Stepwise editing of a minibinder against a 16S rRNA methyltransferase

The target was the 16S rRNA (guanine966-N2)-methyltransferase from Fibrobacterota.

Target sequence: MPIRVTGGALRGRQVQSPPTMKTRPTGSRTREALFNILQGVENFRVLDLFAGSGIMGIEALSRGAANVTAVENAHSQARLIYMAYKSLDLTNKLTLLEKNALTLEKESLCADEGFDLIYADPPFKDMEYPDLRKYIGWLNPGGVAVFEAPSRSIPAWAKADEAEGKTDIRKYGESSLVIYRAPSAQF

Starting binder sequence: QLTRDSDGRYRLRPDPDDEDAELLAAVLEVAAQARREGREELLLLVDEDGDGDEDSVTIFVDPDSDDIFVISNNPELAARINRLLRARR

Predicted complex (target, then binder):
């Protein structure tokens, strides 16, 4: 089932879903909502922690992001991400890592600078959504981390952070976006 | 030193003093071999520190161009290879 780019220079271009793909891609409405929330991604360094089909990184590049680091643990799925980027002539802006995102270390990715957008939509069971808050520390000043979760299974750590004003949670039907914003740089 | 084992897997243990040059040469040689075999990808295993812990570098080639793309489990290795490949253009 093809996935369509929803905005930017590649709007309307299709990314083929691989025949063996087991992960469900983020819906087009949720993707559009995310980029409206961000109010532009021009020149962003993007980290896509559970890249899946690769569509989120492609959307960001279509809308002016500088580059994407995509992380995908399954070799066969990583190969399909490469093929999707190649079909759109985007491989020169892609770094693709075949690794479990939860084992990544900040020092190996963020030696010189962090990321302006960090996105994660991890595969999970309802009660086992991982604690993704370590990645908030990988943001550049003013950067944004967006974690997608099922609306009915938003993790307790996100709800606690929302109650303390540390995150904003926005519902888009069956999916919700948990949004963390890093403080802007002090002059 | 680039070698190929009985399973067809390429292995590299680069000299620390020539690591960038040996890494680039190995990537280019494996890419050339993939093209000679009519394959779109080949695996290179890299032991940067000689400690027996190997990292994967999957090297993708396009039969219609000289483009090379790599996937790695090691972010520092991926960044280094990408830098080396871009600098040669």
């Amino acid at each position: 089932m093809p996935i369509r780019v929803t905005g930017g220079a590649l709007r309307g271009r299709q990314v083929q879903s691989p025949p063996t793909m087991k992960t469900r891609p983020t819906g087009s409405r949720t993707r559009e909502a995310l980029f409206n929330i961000l109010q532009g991604v021009e020149n962003f360094r993007v980290l896509d922690l559970f890249a899946g089909s690769g569509i989120m990184g492609i959307e960001a590049l279509s809308r002016g992001a500088a580059n994407v680091t995509a992380v995908e643990n399954a070799h066969s799925q990583a190969r399909l991400i490469y093929m999707a980027y190649k079909s759109l002539d985007l491989t020169n802006k892609l770094t693709l890592l075949e690794k479990n995102a939860l084992t990544l270390e900040k020092e190996s990715l963020c030696a010189d600078e962090g990321f302006d957008l960090i996105y994660a939509d991890p595969p999970f069971k309802d009660m086992e959504y991982p604690d993704l808050r370590k990645y908030i520390g990988w943001l550049n000043p003013g950067g944004v981390a967006v974690f997608e979760a099922p609306s009915r299974s938003i993790p307790a750590w996100a709800k606690a952070d929302e109650a303390e004003g540390k995150t904003d949670i926005r519902k888009y039907g069956e999916s919700s976006l948990v949004i963390y914003r890093a403080p802007s740089a002090q002059f | 030193q680039l070698t190929r084992d009985s399973d067809g897997r390429y292995r590299l243990r680069p000299d620390p003093d020539d690591e960038d040059a040996e890494l680039l040469a190995a990537v280019l040689e494996v890419a050339a071999q993939a093209r000679r075999e009519g394959r779109e990808e080949l695996l290179l295993l890299v032991d940067e520190d000689g400690d027996g812990d190997e990292d994967s570098v999957t090297i993708f080639v396009d039969p219609d161009s000289d483009d090379i793309f790599v996937i790695s489990n090691n972010p520092e290795l991926a960044a280094r290879i990408n830098r080396l490949l871009r600098a040669r253009r």

All structures were predicted and every binding outcome was inferred from them, with nothing measured.

1. T58Q+E76N+A78R was made on the starting binder, which served as the initial reference. Binder T58, in strand 4, rested against target H75. In helix 2, binder E76 lay against target S108, and binder A78 grazed target T95 and L97. The variant was predicted to be severely damaging and was discarded. It could not be placed reliably on the target, so there were no contacts to explain the loss or single out an edit.

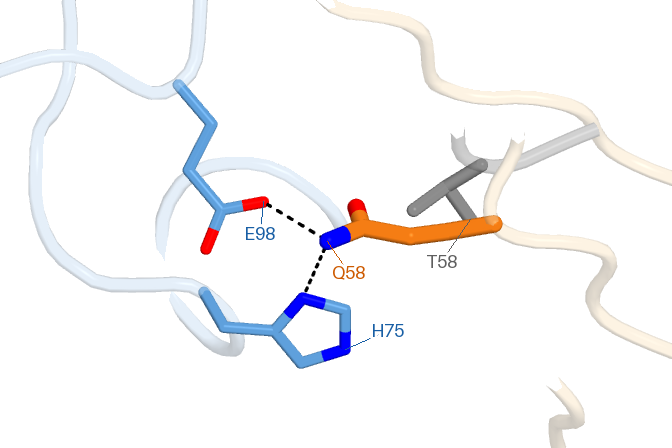
The T58Q edit is shown with target H75 and E98, with the old side chain in gray, the new one in orange and target residues in blue. Throughout, dashed lines are the polar contacts of just the one model drawn; the text follows the consensus of the predictions, so the two can differ.

2. N74S changed a binder loop residue that lightly touched target L97. It was predicted to boost binding, and the variant became the reference. S74 kept the same marginal contact, while nearby binder E76 gained a hydrogen bond to target S108. The smaller side chain may have acted indirectly, by letting the loop and the start of helix 2 settle against the target.

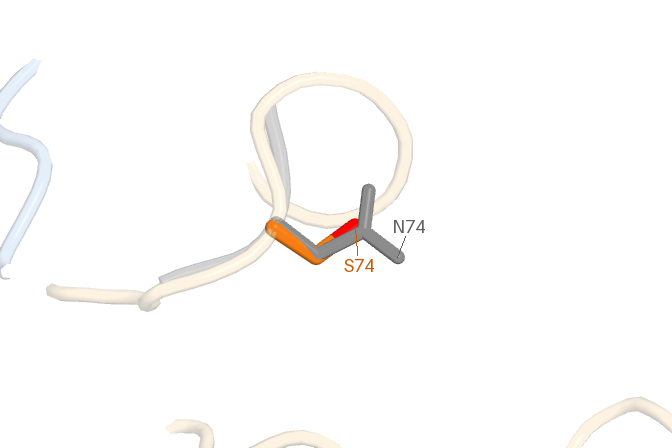
The N74S edit is shown, with no target residue near enough to be drawn.

3. S65T added a methyl group to a binder loop residue that had no consistent contact with the target. The edit was predicted to be tolerated, and the reference was retained. T65 made no stable contact either, which probably explains why this conservative change mattered so little.

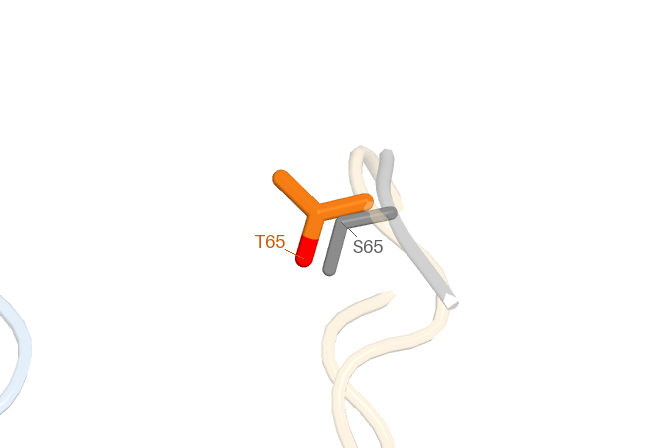
The S65T edit is shown, with no target residue within drawing range.

4. S74T+A78D+R86K altered binder residues that only skimmed the target: S74 at target L97, binder A78 at target T95 and L97, and R86, in helix 2, at target N92. The combination was predicted to diminish binding greatly and was dropped. T74 and K86 of the binder had no lasting contacts, and D78 pressed against target L97. A carboxylate beside a leucine may lose water without finding a polar partner, and lysine offers fewer hydrogen-bond donors than arginine, but the effects of the edits were not separated.

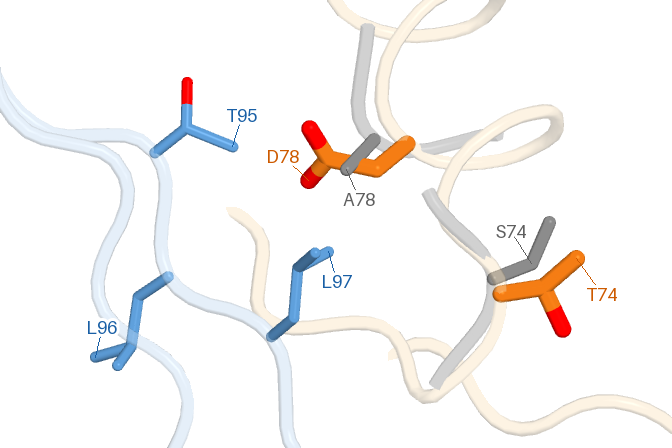
The A78D and S74T edits are shown with target T95, L96 and L97.

5. S56R+F60V+A79I changed strand 4 and helix 2. Binder F60 had lain against target R79 and Y82, whereas binder S56 and A79 had no persistent partners. The variant was predicted to be advantageous and became the reference, carrying these edits forward with N74S. R56 formed a salt bridge with target E98, V60 kept only the contact with target Y82, and I79 brushed target S108 and L109. Binder I71 no longer packed against target E98. The new charge pair was a plausible source of the gain, although none of these edits was tested alone.

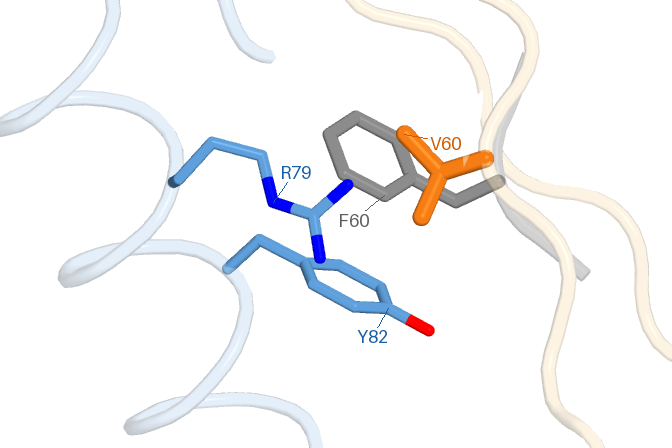
The F60V edit is shown with target R79 and Y82.

6. A78M lengthened the binder alanine that sat just within reach of target T95 and L97. It was predicted to diminish binding and was not kept. M78 packed against both residues, but binder I71 lost contact with target A78. The backbone hydrogen bond from binder S72 to target L96 also disappeared, as did the hydrogen bond from binder N82 to target T95. The extra bulk may have pushed the surrounding surfaces apart, which would also fit the variants with arginine or aspartate here.

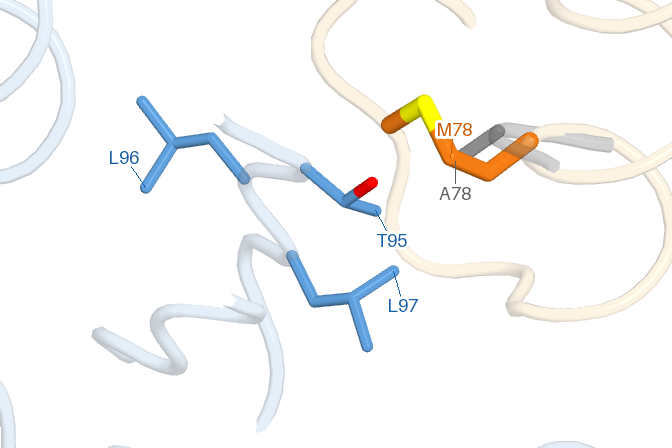
The A78M edit is shown with target T95, L96 and L97.

7. S72A removed a hydroxyl group from binder strand 5, at a residue whose backbone was hydrogen-bonded to the backbone of target L96 and E98. Predicted binding was essentially unchanged, and the reference stood. A72 preserved both bonds. Strand pairing uses main-chain atoms, so the serine hydroxyl was apparently dispensable.

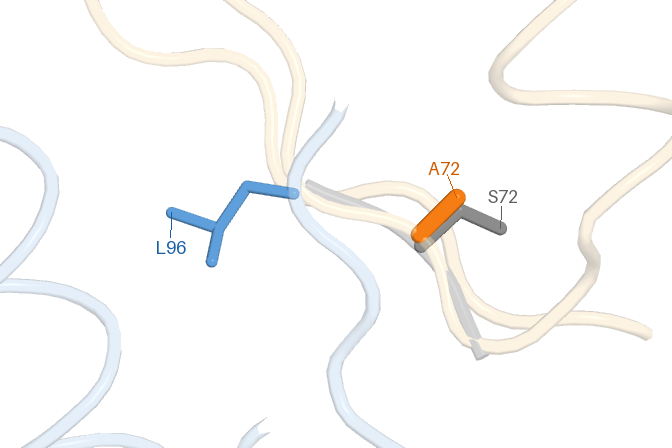
The S72A edit is shown with target L96.

8. F69D+N73D+R86Y spanned strand 5, the following loop and helix 2. Binder F69 had nestled among target Y82, T91, L94 and L96, and binder N73 had grazed target E98 and K99. Binder R86 had rested on target N92 and hydrogen-bonded to the backbone of T91, N92 and L94. The variant was predicted to be damaging and was set aside. D69 touched only target Y82, forming a hydrogen bond with it, D73 stayed marginal, and Y86 had no stable partner. Losing the hydrophobic packing and the arginine's hydrogen bonds probably outweighed a new salt bridge between binder D67 and target K86.

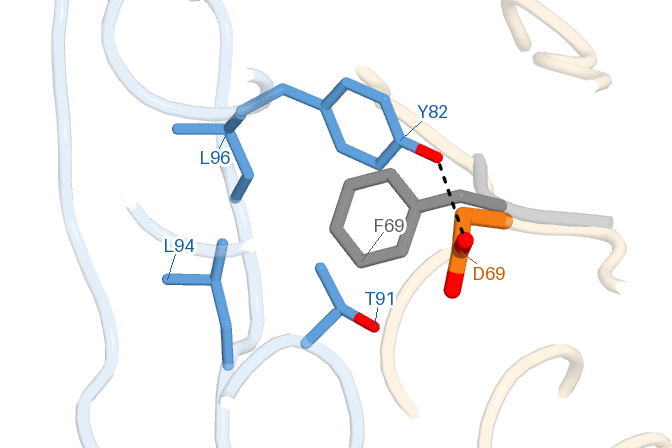
The F69D edit is shown with target Y82, T91, L94 and L96.

9. D62Y+S74W+P75V replaced a binder loop aspartate that was salt-bridged to target K86, the serine near target L97, and a helix 2 proline seated on target L97, S108 and L109. It was predicted to diminish binding sharply, and the reference was kept. Y62 packed against target Y82 and K86 and hydrogen-bonded to Y82, V75 retained the proline's partners, and W74 found no steady contact. Binder S72 and N82 lost their hydrogen bonds to target L96 and T95, respectively. The bulky tryptophan or the loss of the rigid proline may have shifted this part of the binder, though no single edit could be blamed.

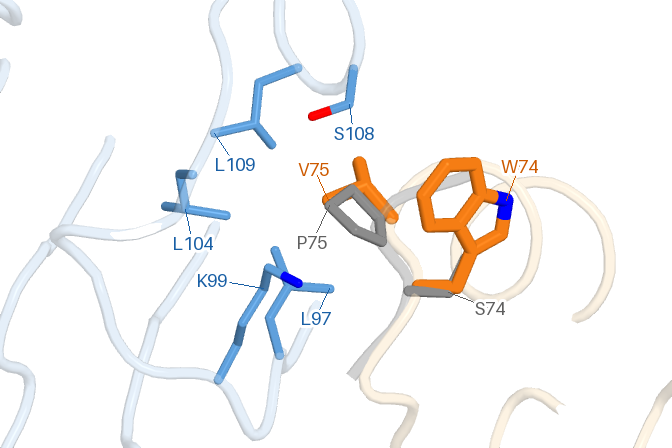
The P75V and S74W edits are shown with target L97, K99, L104, S108 and L109.

10. E76P replaced the binder glutamate that lay against target S108. It was predicted to be tolerated, without a gain, and was not adopted. P76 kept the same contact. Proline often fits in the first turn of a helix, where its lack of an amide hydrogen costs little, and that probably applied here.

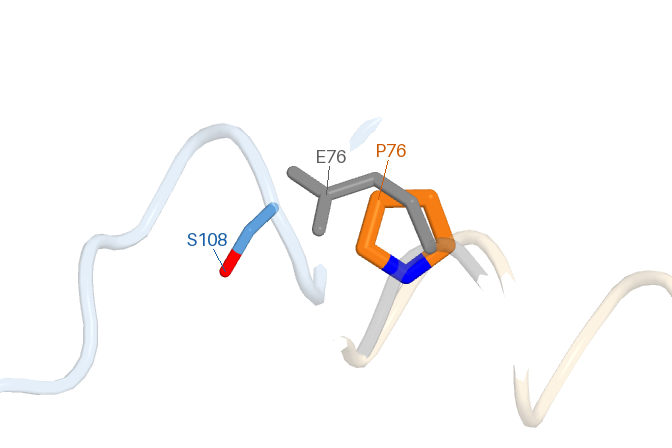
The E76P edit is shown with target S108.

11. I71F+P75A+E76R changed strand 5 and the start of helix 2. Binder I71 had contacted target A78 and L96, binder P75 had contacted target L97, S108 and L109, and binder E76 had contacted target S108. The set was predicted to be neutral, leaving the reference in place. F71 additionally reached target H75, R79 and E98, A75 kept the proline's partners, and R76 only brushed target S108. Binder D67 gained a salt bridge to target K86, while binder N82 lost its hydrogen bond to target T95. These gains and losses may have offset one another.

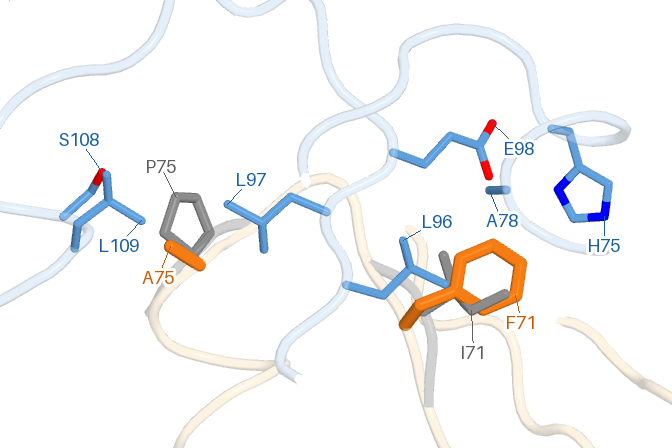
The I71F and P75A edits are shown with target H75, A78, L96, L97, E98, S108 and L109.

12. E76Q removed the charge from the binder residue resting on target S108 while preserving its size. This edit was predicted to be tolerated and was not carried forward. Q76 packed against the same serine. Together with the proline and arginine variants, it suggested that a negative charge was unnecessary at this position.

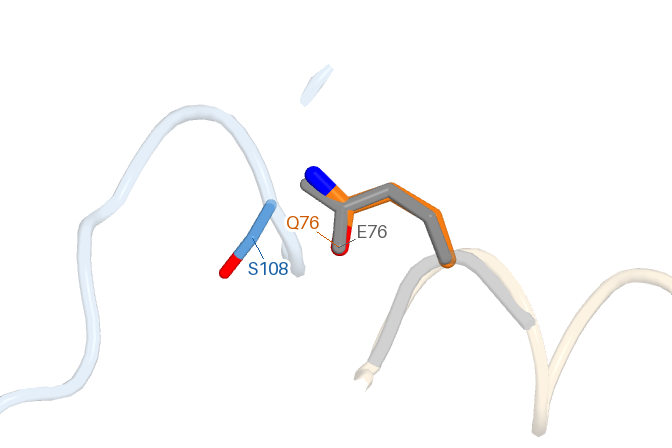
The E76Q edit is shown with target S108.

13. E41D+F69N+N82D involved strands 3 and 5 and helix 2. Binder E41 had formed a hydrogen bond with target H75 and a salt bridge with target R79, against which it also packed. Binder F69 had lain among target Y82, T91, L94 and L96, and binder N82 had hydrogen-bonded to target T95. The variant was predicted to diminish binding and was rejected. D41 kept only the salt bridge, N69 touched only target Y82, and D82 preserved its hydrogen bond. Binder T58 lost target H75, although binder I71 and P75 gained target R79 and K99, respectively. As in variant 8, a small polar residue at position 69 probably left the hydrophobic patch poorly covered, and the shorter reach of D41 may have added to the cost.

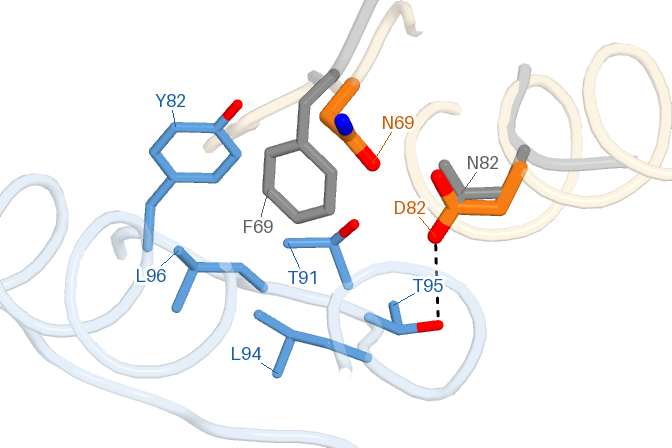
The F69N and N82D edits are shown with target Y82, T91, L94, T95 and L96.

14. V60A+N73W+R86N altered the binder valine on target Y82, the asparagine at the fringe of target E98 and K99, and the arginine bonded to the backbone of target T91, N92 and L94. It was predicted to be highly damaging and was discarded. A60 still touched target Y82 and W73 lay against target E98, but N86 made no consistent contact, and binder N82 lost its bond to target T95. Asparagine was probably too short to reach the target loop. Every variant lacking R86 fared worse, although each carried other edits.

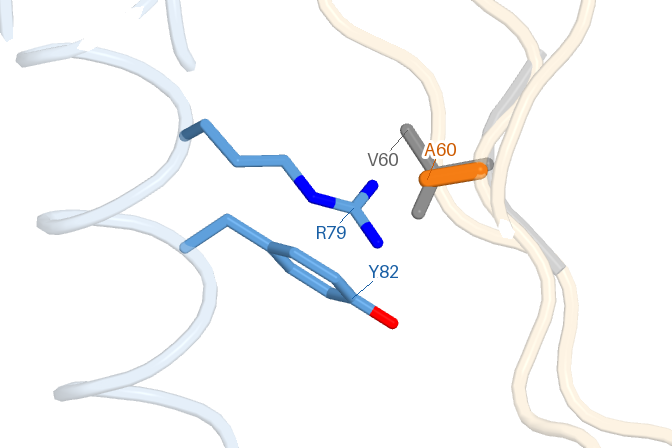
The V60A edit is shown with target R79 and Y82.

15. D62L replaced the binder loop aspartate that packed against target K86 and formed a salt bridge with it. The edit was predicted to leave binding about the same, and the reference was retained. L62 lay against target Y82 and K86, while binder D67 formed a salt bridge with that lysine. The substitute charge pair and the added nonpolar contact may have compensated for the lost interaction.

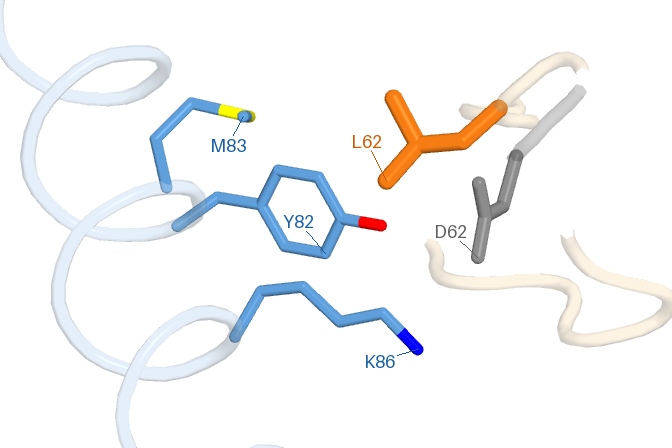
The D62L edit is shown with target Y82, M83 and K86.

The best design overall was variant 5, which carried S56R+F60V+N74S+A79I relative to the start. It was predicted to bind far better than the starting binder, and its interface was modelled with confidence.

Final binder sequence: QLTRDSDGRYRLRPDPDDEDAELLAAVLEVAAQARREGREELLLLVDEDGDGDEDRVTIVVDPDSDDIFVISNSPELAIRINRLLRARR

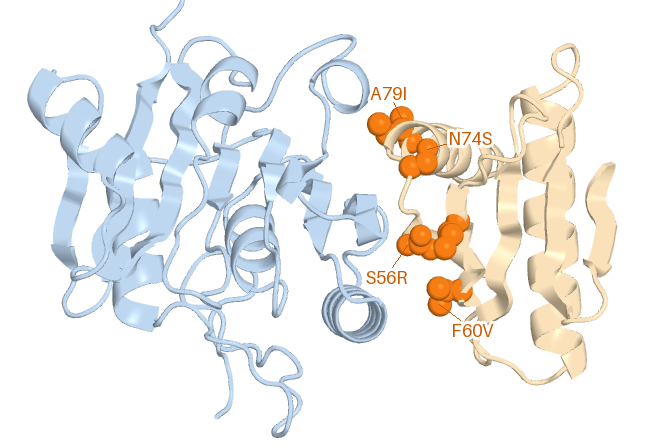
The final complex is shown with the target in pale blue, the binder in pale orange and the side chains that differ from the start as orange spheres.

The predictions favored a binder whose strand 5 paired with the backbone of target L96 and E98 through position 72, where serine and alanine both served. Beside it, they favored a large hydrophobic residue, F69, on target Y82, T91, L94 and L96, supported by nonpolar side chains at binder positions 60 and 71. Binder P75 covered target L97, S108 and L109. Around this core, the favored design had long charged side chains: E40 and E41 toward target R79, R56 toward target E98, and R86 toward the backbone of target T91, N92 and L94. Binder T58 and E41 engaged target H75, and binder N82 hydrogen-bonded to target T95.

Small residues were preferred at binder positions 74 (serine) and 78 (alanine), each supported by a single edit, whereas positions 62, 65 and 76 tolerated the single edits tried. The predictions argued against added bulk at binder position 78. On the weaker evidence of combined edits, they also argued against a charge there, larger residues at 74, small polar residues at 69 and replacement of R86.